# Swapping side chains on a minibinder for a biotin/lipoyl-containing protein

The starting design is a helical minibinder of 85 residues that rests its second and third helices against a biotin/lipoyl-containing protein from Bacteroidota.

Target sequence: MVLSDNYDLLVERLGLSVNVEAATNEVTAPMPGLILEVLVEVGQEVTGGTPLLVLEAMKMENVLKADGEGTVKAIRVSKGDAVDKRQLLIEME

Starting design: PHHHMSPALLRRKLARFRRSLEPLSGYLSERQQRQIVRGLEDYYEKGYEPEDFKNFLRVFFDNQGITSPWALQRAIEAVEEFEAQ

Predicted starting complex, target first:
Amino acid sequence: MVLSDNYDLLVERLGLSVNVEAATNEVTAPMPGLILEVLVEVGQEVTGGTPLLVLEAMKMENVLKADGEGTVKAIRVSKGDAVDKRQLLIEME
Amino acid sequence: PHHHMSPALLRRKLARFRRSLEPLSGYLSERQQRQIVRGLEDYYEKGYEPEDFKNFLRVFFDNQGITSPWALQRAIEAVEEFEAQ
């Protein structure tokens, strides 16, 4: 992609996949860290901005939030787990 | 390489990075700026990739309620300058 995030949303209509397909069913870790809390349950319905997890990274507690509407299908991590960048944390449906 | 930088050089780069955040004082309190600088020091000590720290900034700004794309872009540019020195 040549464009910024804002332009990526517009240009992705031409690519037809990245912006819409980026509403994927997978929530992954944006950076390495430690899971401090899991804030949702399997079967829970969420909307964009719903807190899902607290990840300790960069000396901070980082709240990871849902990107859009969905229902929690599976939770692949527990409190106390160390996770790597891009590791699958939560499956949505 | 994450560990070859002398402690004195790292301190100078971190000080420069902290100063580069000052234009963001309308969006970031002094406490938030200190949190970011400590995060960058931790990032460097652990040998994380630059993209990891940029992702941290995106989450941090969101968690702090900072929605300005300009403020985030300037913070990311400051990280890029830190990396380039």
């Amino acid at each position: 992609m040549v464009l910024s995030d804002n332009y990526d949303l517009l240009v992705e209509r031409l690519g037809l996949s990245v912006n819409v397909e980026a509403a994927t069913n997978e929530v992954t870790a944006p950076m390495p860290g430690l899971i401090l809390e899991v804030l949702v349950e399997v079967g829970q319905e969420v909307t964009g901005g719903t807190p899902l997890l607290v990840l300790e990274a960069m000396k901070m507690e980082n709240v990871l939030k849902a990107d859009g509407e969905g229902t929690v299908k599976a939770i692949r991590v527990s409190k106390g787990d160390a996770v790597d960048k891009r590791q699958l944390l939560i499956e949505m449906e | 390489p994450h560990h070859h930088m002398s402690p004195a050089l790292l301190r100078r780069k971190l000080a420069r990075f902290r100063r580069s955040l000052e234009p963001l004082s309308g969006y970031l309190s002094e406490r938030q700026q200190r949190q970011i600088v400590r995060g960058l020091e931790d990032y460097y000590e652990k040998g994380y990739e630059p993209e990891d720290f940029k992702n941290f900034l995106r989450v941090f700004f969101d968690n702090q309620g900072i929605t300005s794309p300009w403020a985030l872009q300037r913070a990311i540019e400051a990280v890029e300058e830190f990396e380039a020195q």

Helix 2 lies along the target's Met58, Lys59 and Met60. Helix 3 spans the target's loop from Pro30 to Pro32 and its strand from Met60 to Lys65, with nonpolar side chains in the middle and polar ones to either side. However believable they seem, the structures and binding effects described here are computed, not measured. Each variant is made from, and compared with, the incumbent, the best design so far.

## D42N and F56D

What happens when the binder's Asp42 in helix 2 becomes asparagine and Phe56 in helix 3 becomes aspartate?

Prediction: The variant ranks far lower, with no reliable placement on the target. Asp42 originally touches target Lys59, while Phe56 nestles among target Met31, Met58, Met60 and Asn62. Burying a charge among methionines is probably costly, though the swaps are not tested separately.

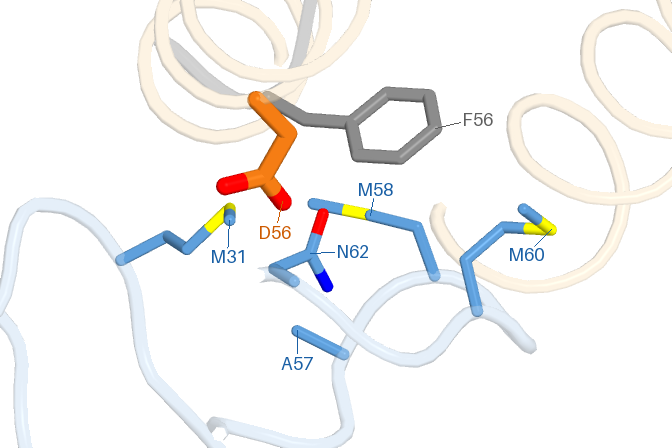
F56D overlaid on the earlier pose near target Met31, Met58 and Met60, with the old side chain gray, the new one orange and target residues blue. These views use one predicted model apiece and draw its polar contacts as dashes; the text follows the consensus of the predictions, so the two can differ.

## D52S

How does serine fare in place of the binder's Asp52, in helix 3?

Prediction: The swap is predicted to be tolerated, ranking about level, and is not kept. Aspartate touches target Pro32 and forms a salt bridge with target Lys85, whereas serine rests against target Met31. The new contact may offset those lost.

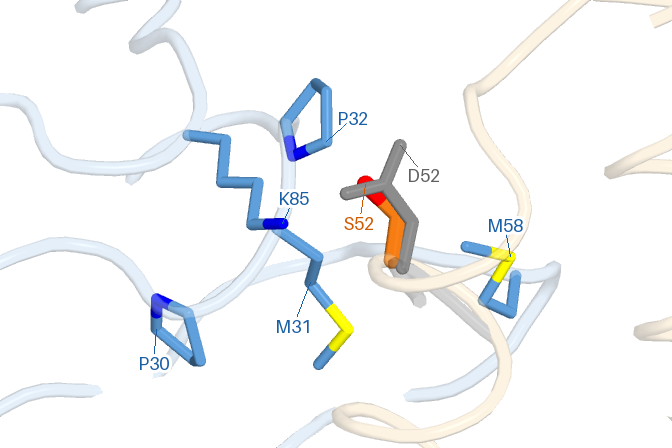
D52S beside target Met31, Pro32 and Lys85.

## D42W

What does tryptophan do at the binder's Asp42?

Prediction: It is predicted to be severely damaging. The aspartate lies against target Lys59, but the variant cannot be docked with confidence. A large, neutral ring may suit that spot less than a small acid that complements the lysine's charge.

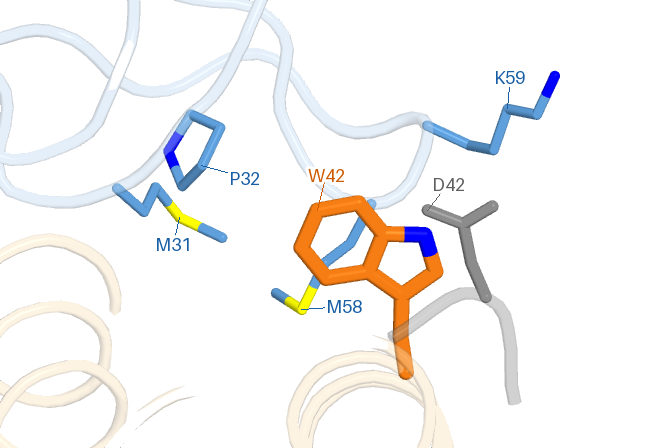
D42W with target Met58 and Lys59.

## Q35F

Suppose the binder's Gln35, in helix 2, becomes phenylalanine: how does it rank?

Prediction: It ranks much lower. Glutamine leans on target Met60, and with phenylalanine the binder's position becomes uncertain. Aromatic rings often pair well with methionine, so the trouble may be fitting a rigid ring where a flexible chain sits.

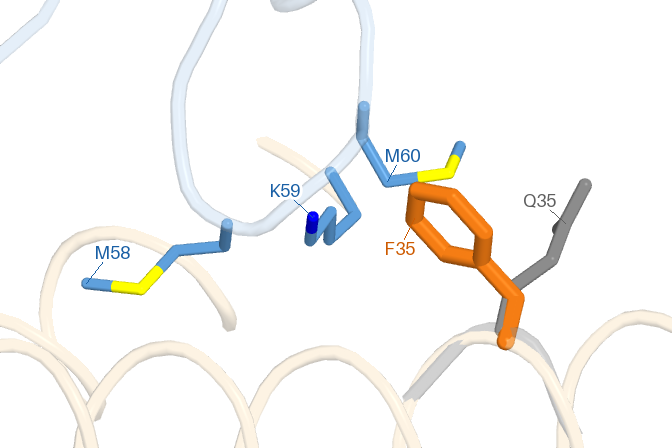
Q35F superimposed on the earlier pose, near target Met58, Lys59 and Met60.

## N55D

What follows from turning the binder's Asn55, in helix 3, into aspartate?

Prediction: This small change is predicted to be highly damaging, and no dependable complex emerges. Asparagine touches target Pro30 and hydrogen bonds to its backbone. Proline's backbone offers only an acceptor, so the likely problem is that aspartate has no hydrogen to donate.

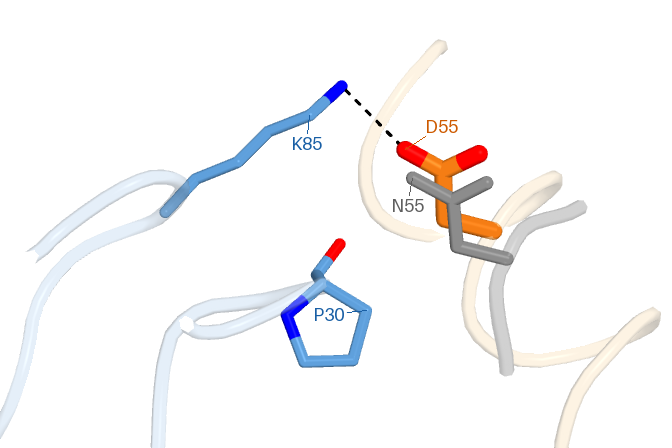
N55D with target Pro30 and Lys85.

## E51R

How does the design respond when its Glu51, in helix 3, becomes arginine?

Prediction: The variant ranks far lower and lacks a convincing pose. Glutamate only grazes target Lys85, so lost packing hardly explains the drop. Repulsion between arginine and that lysine is one possibility.

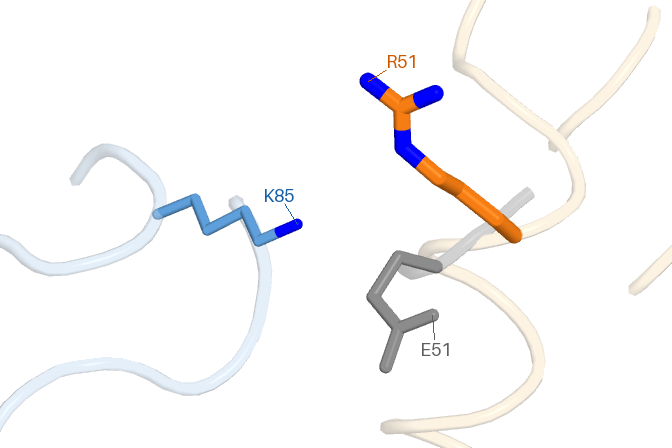
E51R overlaid on the earlier pose beside target Lys85.

## Y43F and V59Y

What if the binder's Tyr43 in helix 2 becomes phenylalanine and Val59 in helix 3 becomes tyrosine?

Prediction: The pair is predicted to be very damaging, leaving the interface unresolved. In the incumbent, Tyr43 meets target Met58 and Val59 fits against target Asn62 and Leu64. Tyrosine may be too large for the valine's place on the strand, but the hydroxyl lost at position 43 could also matter.

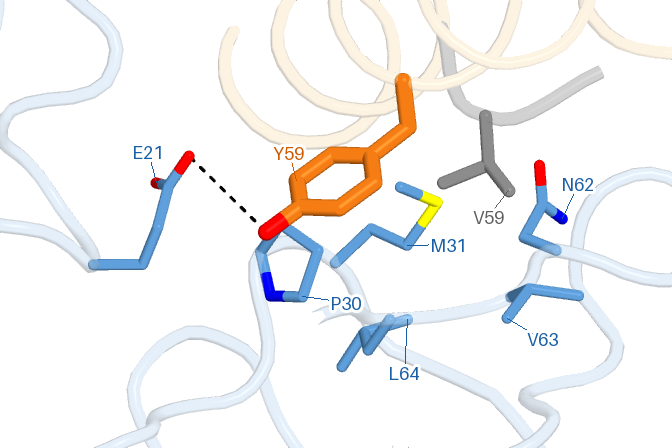
V59Y near target Asn62, Val63 and Leu64.

## Y48W and D62W

Where does a variant rank with tryptophan replacing both Tyr48, in the binder's loop, and Asp62, in helix 3?

Prediction: It ranks far lower, without a trustworthy binding arrangement. Tyr48 normally covers target Pro32 and Met58, and Asp62 forms a salt bridge with target Lys65. Added bulk, the missing charge pair, or both could be responsible.

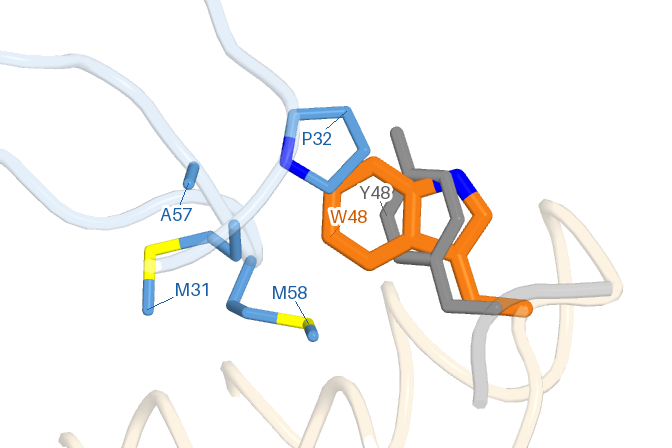
Y48W beside target Pro32 and Met58.

## D52E and N63M

What comes of changing the binder's Asp52 to glutamate and Asn63 to methionine, both in helix 3?

Prediction: Together they are predicted to be strongly damaging, and the variant's contacts cannot be assigned. Glutamate keeps the charge that pairs with target Lys85 but reaches farther. Methionine cannot reproduce the asparagine's hydrogen bond to the backbone of target Val63. Either change might unsettle the helix's fit.

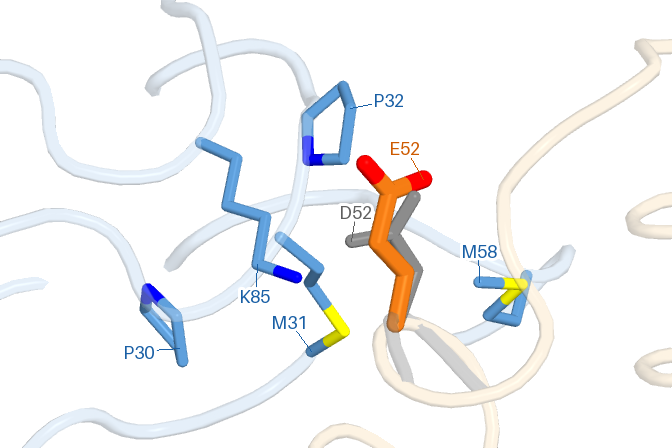
D52E placed on the earlier pose, with target Met31, Pro32 and Lys85.

## Y43S

What is the effect of serine at the binder's Tyr43?

Prediction: The swap is predicted to be advantageous, and this variant becomes the incumbent. Serine touches target Met58 just as tyrosine does, so the contacts alone do not explain the gain. A smaller side chain may give the methionine's loop more room.

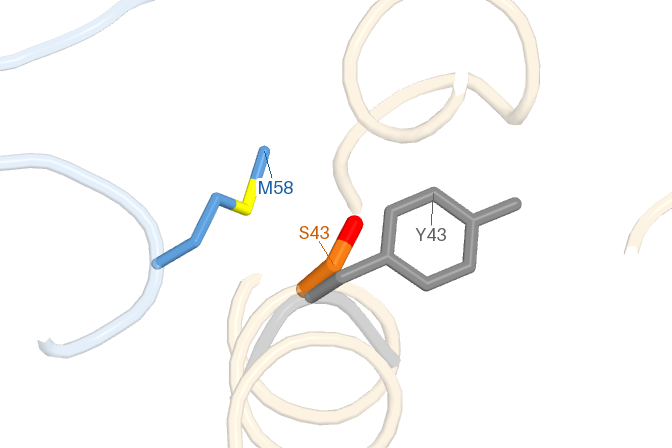
Y43S next to target Met58.

## N55G and D62E

With Ser43 in place, how do glycine at the binder's Asn55 and glutamate at Asp62 fare?

Prediction: The variant ranks much lower and has no credible docking. Glycine removes the side chain that hydrogen bonds to the backbone of target Pro30, and it may loosen helix 3. Glutamate lengthens the acid paired with target Lys65, so its share of the loss remains open.

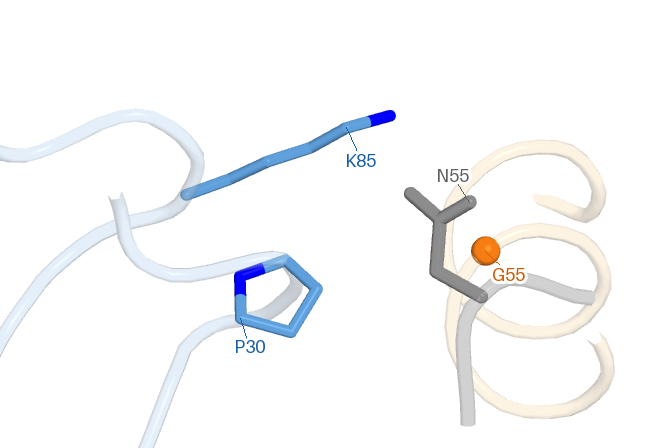
N55G with target Pro30 and Lys85.

## D52S and Q64N

What happens in helix 3 when the binder's Asp52 becomes serine and Gln64 becomes asparagine?

Prediction: This variant ranks higher, and both swaps join Y43S in the incumbent. Position 52 trades contact with target Pro32 and a salt bridge to target Lys85 for contact with target Met31. Neither residue at position 64 consistently reaches the target. Elsewhere, binder Arg38 now leans on target Lys59, and binder Asp62 on target Lys65. Since D52S alone is neutral in the starting design, the gain may depend on Q64N, on Ser43, or on the combination.

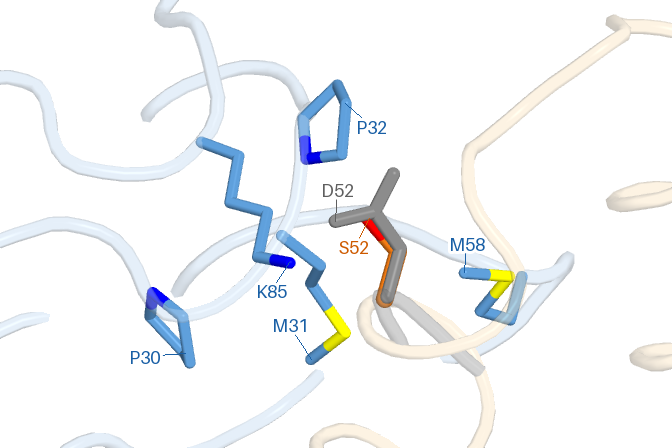
D52S near target Met31, Pro32 and Lys85, with the old binder overlaid on the new pose.

## G39S

How does serine compare with the binder's Gly39, in helix 2?

Prediction: It is predicted to be tolerated, with no clear change, so the incumbent stays. Glycine scarcely reaches target Met58, while serine presses against it and hydrogen bonds to its backbone. Binder Asp42 also gains contact with that methionine, but binder Arg38 loses target Lys59. These changes may cancel out.

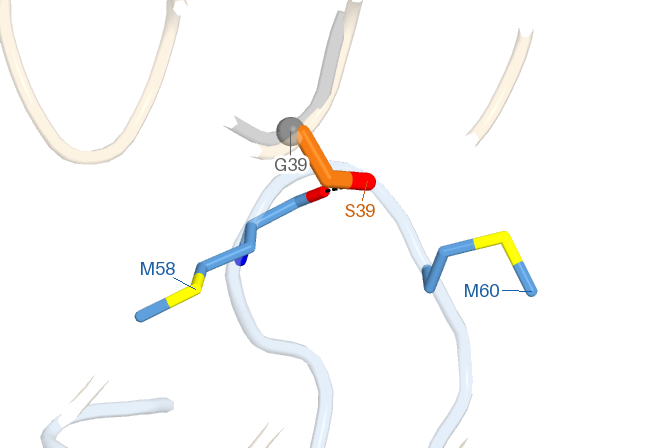
G39S beside target Met58 and Met60.

## D42R and N63V

What if the binder takes arginine at Asp42 and valine at Asn63?

Prediction: The combination is predicted to be severely damaging, with no well-defined complex. The incumbent's Asp42 forms a salt bridge with target Lys59, which arginine would probably repel. Valine, for its part, cannot supply the side-chain hydrogen bond to the backbone of target Val63. Either loss could account for the fall.

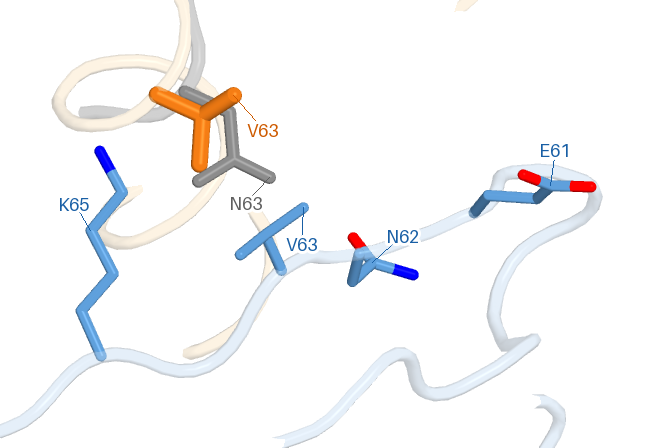
N63V set onto the earlier pose, near target Asn62, Val63 and Lys65.

## G39S and E80D

How does the binder rank when G39S accompanies a swap of Glu80, in helix 4, to aspartate?

Prediction: It ranks about level, and neither swap is carried forward. Ser39 again hydrogen bonds to the backbone of target Met58, with the same shifts at binder Asp42 and Arg38. Position 80 makes no lasting target contact with either acid, which fits its apparent lack of effect.

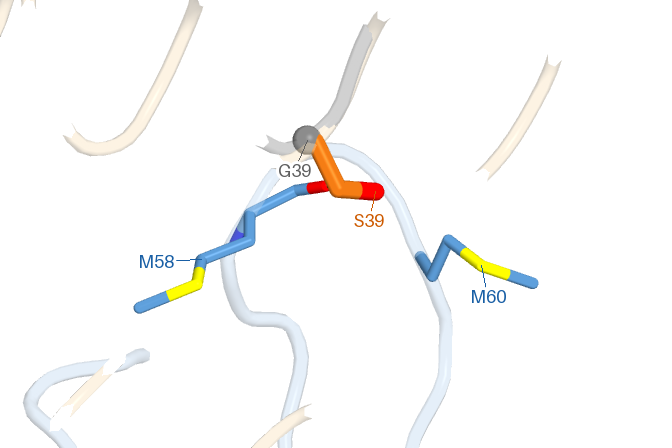
G39S with target Met58 and Met60.

## F56W and P69E

What results from tryptophan at the binder's Phe56 together with glutamate at Pro69, in helix 4?

Prediction: The variant ranks lower. Tryptophan keeps the contacts with target Met31, Met58 and Met60, and hydrogen bonds to target Asn62 where phenylalanine simply touches it. Binder Arg38 loses contact with target Lys59. The larger ring may shift the fit, although position 69, without steady target contact in either form, could act through the fold.

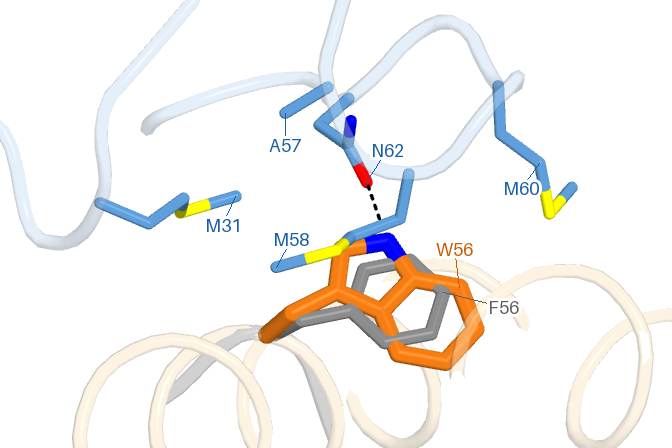
F56W among target Met31, Met58, Met60 and Asn62.

## S52F

What does phenylalanine do in place of the binder's Ser52?

Prediction: It is predicted to be highly damaging. Serine sits against target Met31, whereas the variant finds no reliable seat. Since aspartate and serine both fit here, the space is probably too tight for a ring.

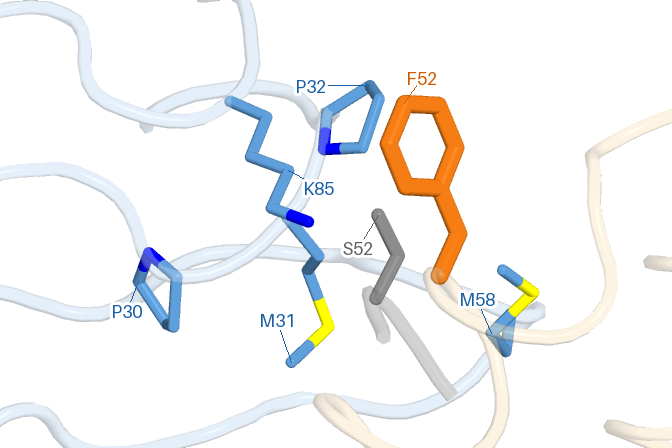
S52F near target Met31, Pro32 and Lys85.

## Y43S, D52S and Q64N together

The best design overall carries these three swaps and ranks higher than the start, with a confidently predicted interface.

Final design: PHHHMSPALLRRKLARFRRSLEPLSGYLSERQQRQIVRGLEDSYEKGYEPESFKNFLRVFFDNNGITSPWALQRAIEAVEEFEAQ

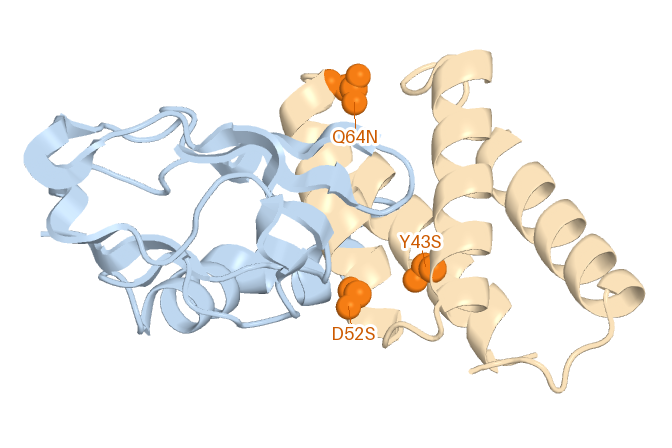
The final complex, with the target pale blue, the binder pale orange and side chains that differ from the start as orange spheres.

## What does this target want from a binder?

The predictions favor a nonpolar center fitted to the target's methionines. Binder Phe56 meets target Met31, Met58 and Met60, supported by binder Tyr48, Phe53 and Phe60, while compact Val59 lies against target Asn62 and Leu64. Nearby, they favor serine at binder position 43, a small residue at 52 and glutamine over phenylalanine at 35.

Around that center, the favored design has hydrogen-bonding amides: binder Asn55 for the backbone of target Pro30, and binder Asn63 for that of target Val63. Its acids face the target's positive charges, with Asp42 at target Lys59, Asp62 at target Lys65, Glu49 at target Lys85 and Arg86, and Glu51 also beside Lys85. Single swaps support keeping Asp42, Glu51 and Asn55, while the evidence for Phe56, Asp62 and Asn63 comes from contacts and paired swaps.

The predictions disfavor bulky rings at binder positions 35, 42 and 52, an acid at 55 and arginine at 51. They also suggest keeping charge out of the methionine patch, and show that an added hydrogen bond need not raise a design's rank.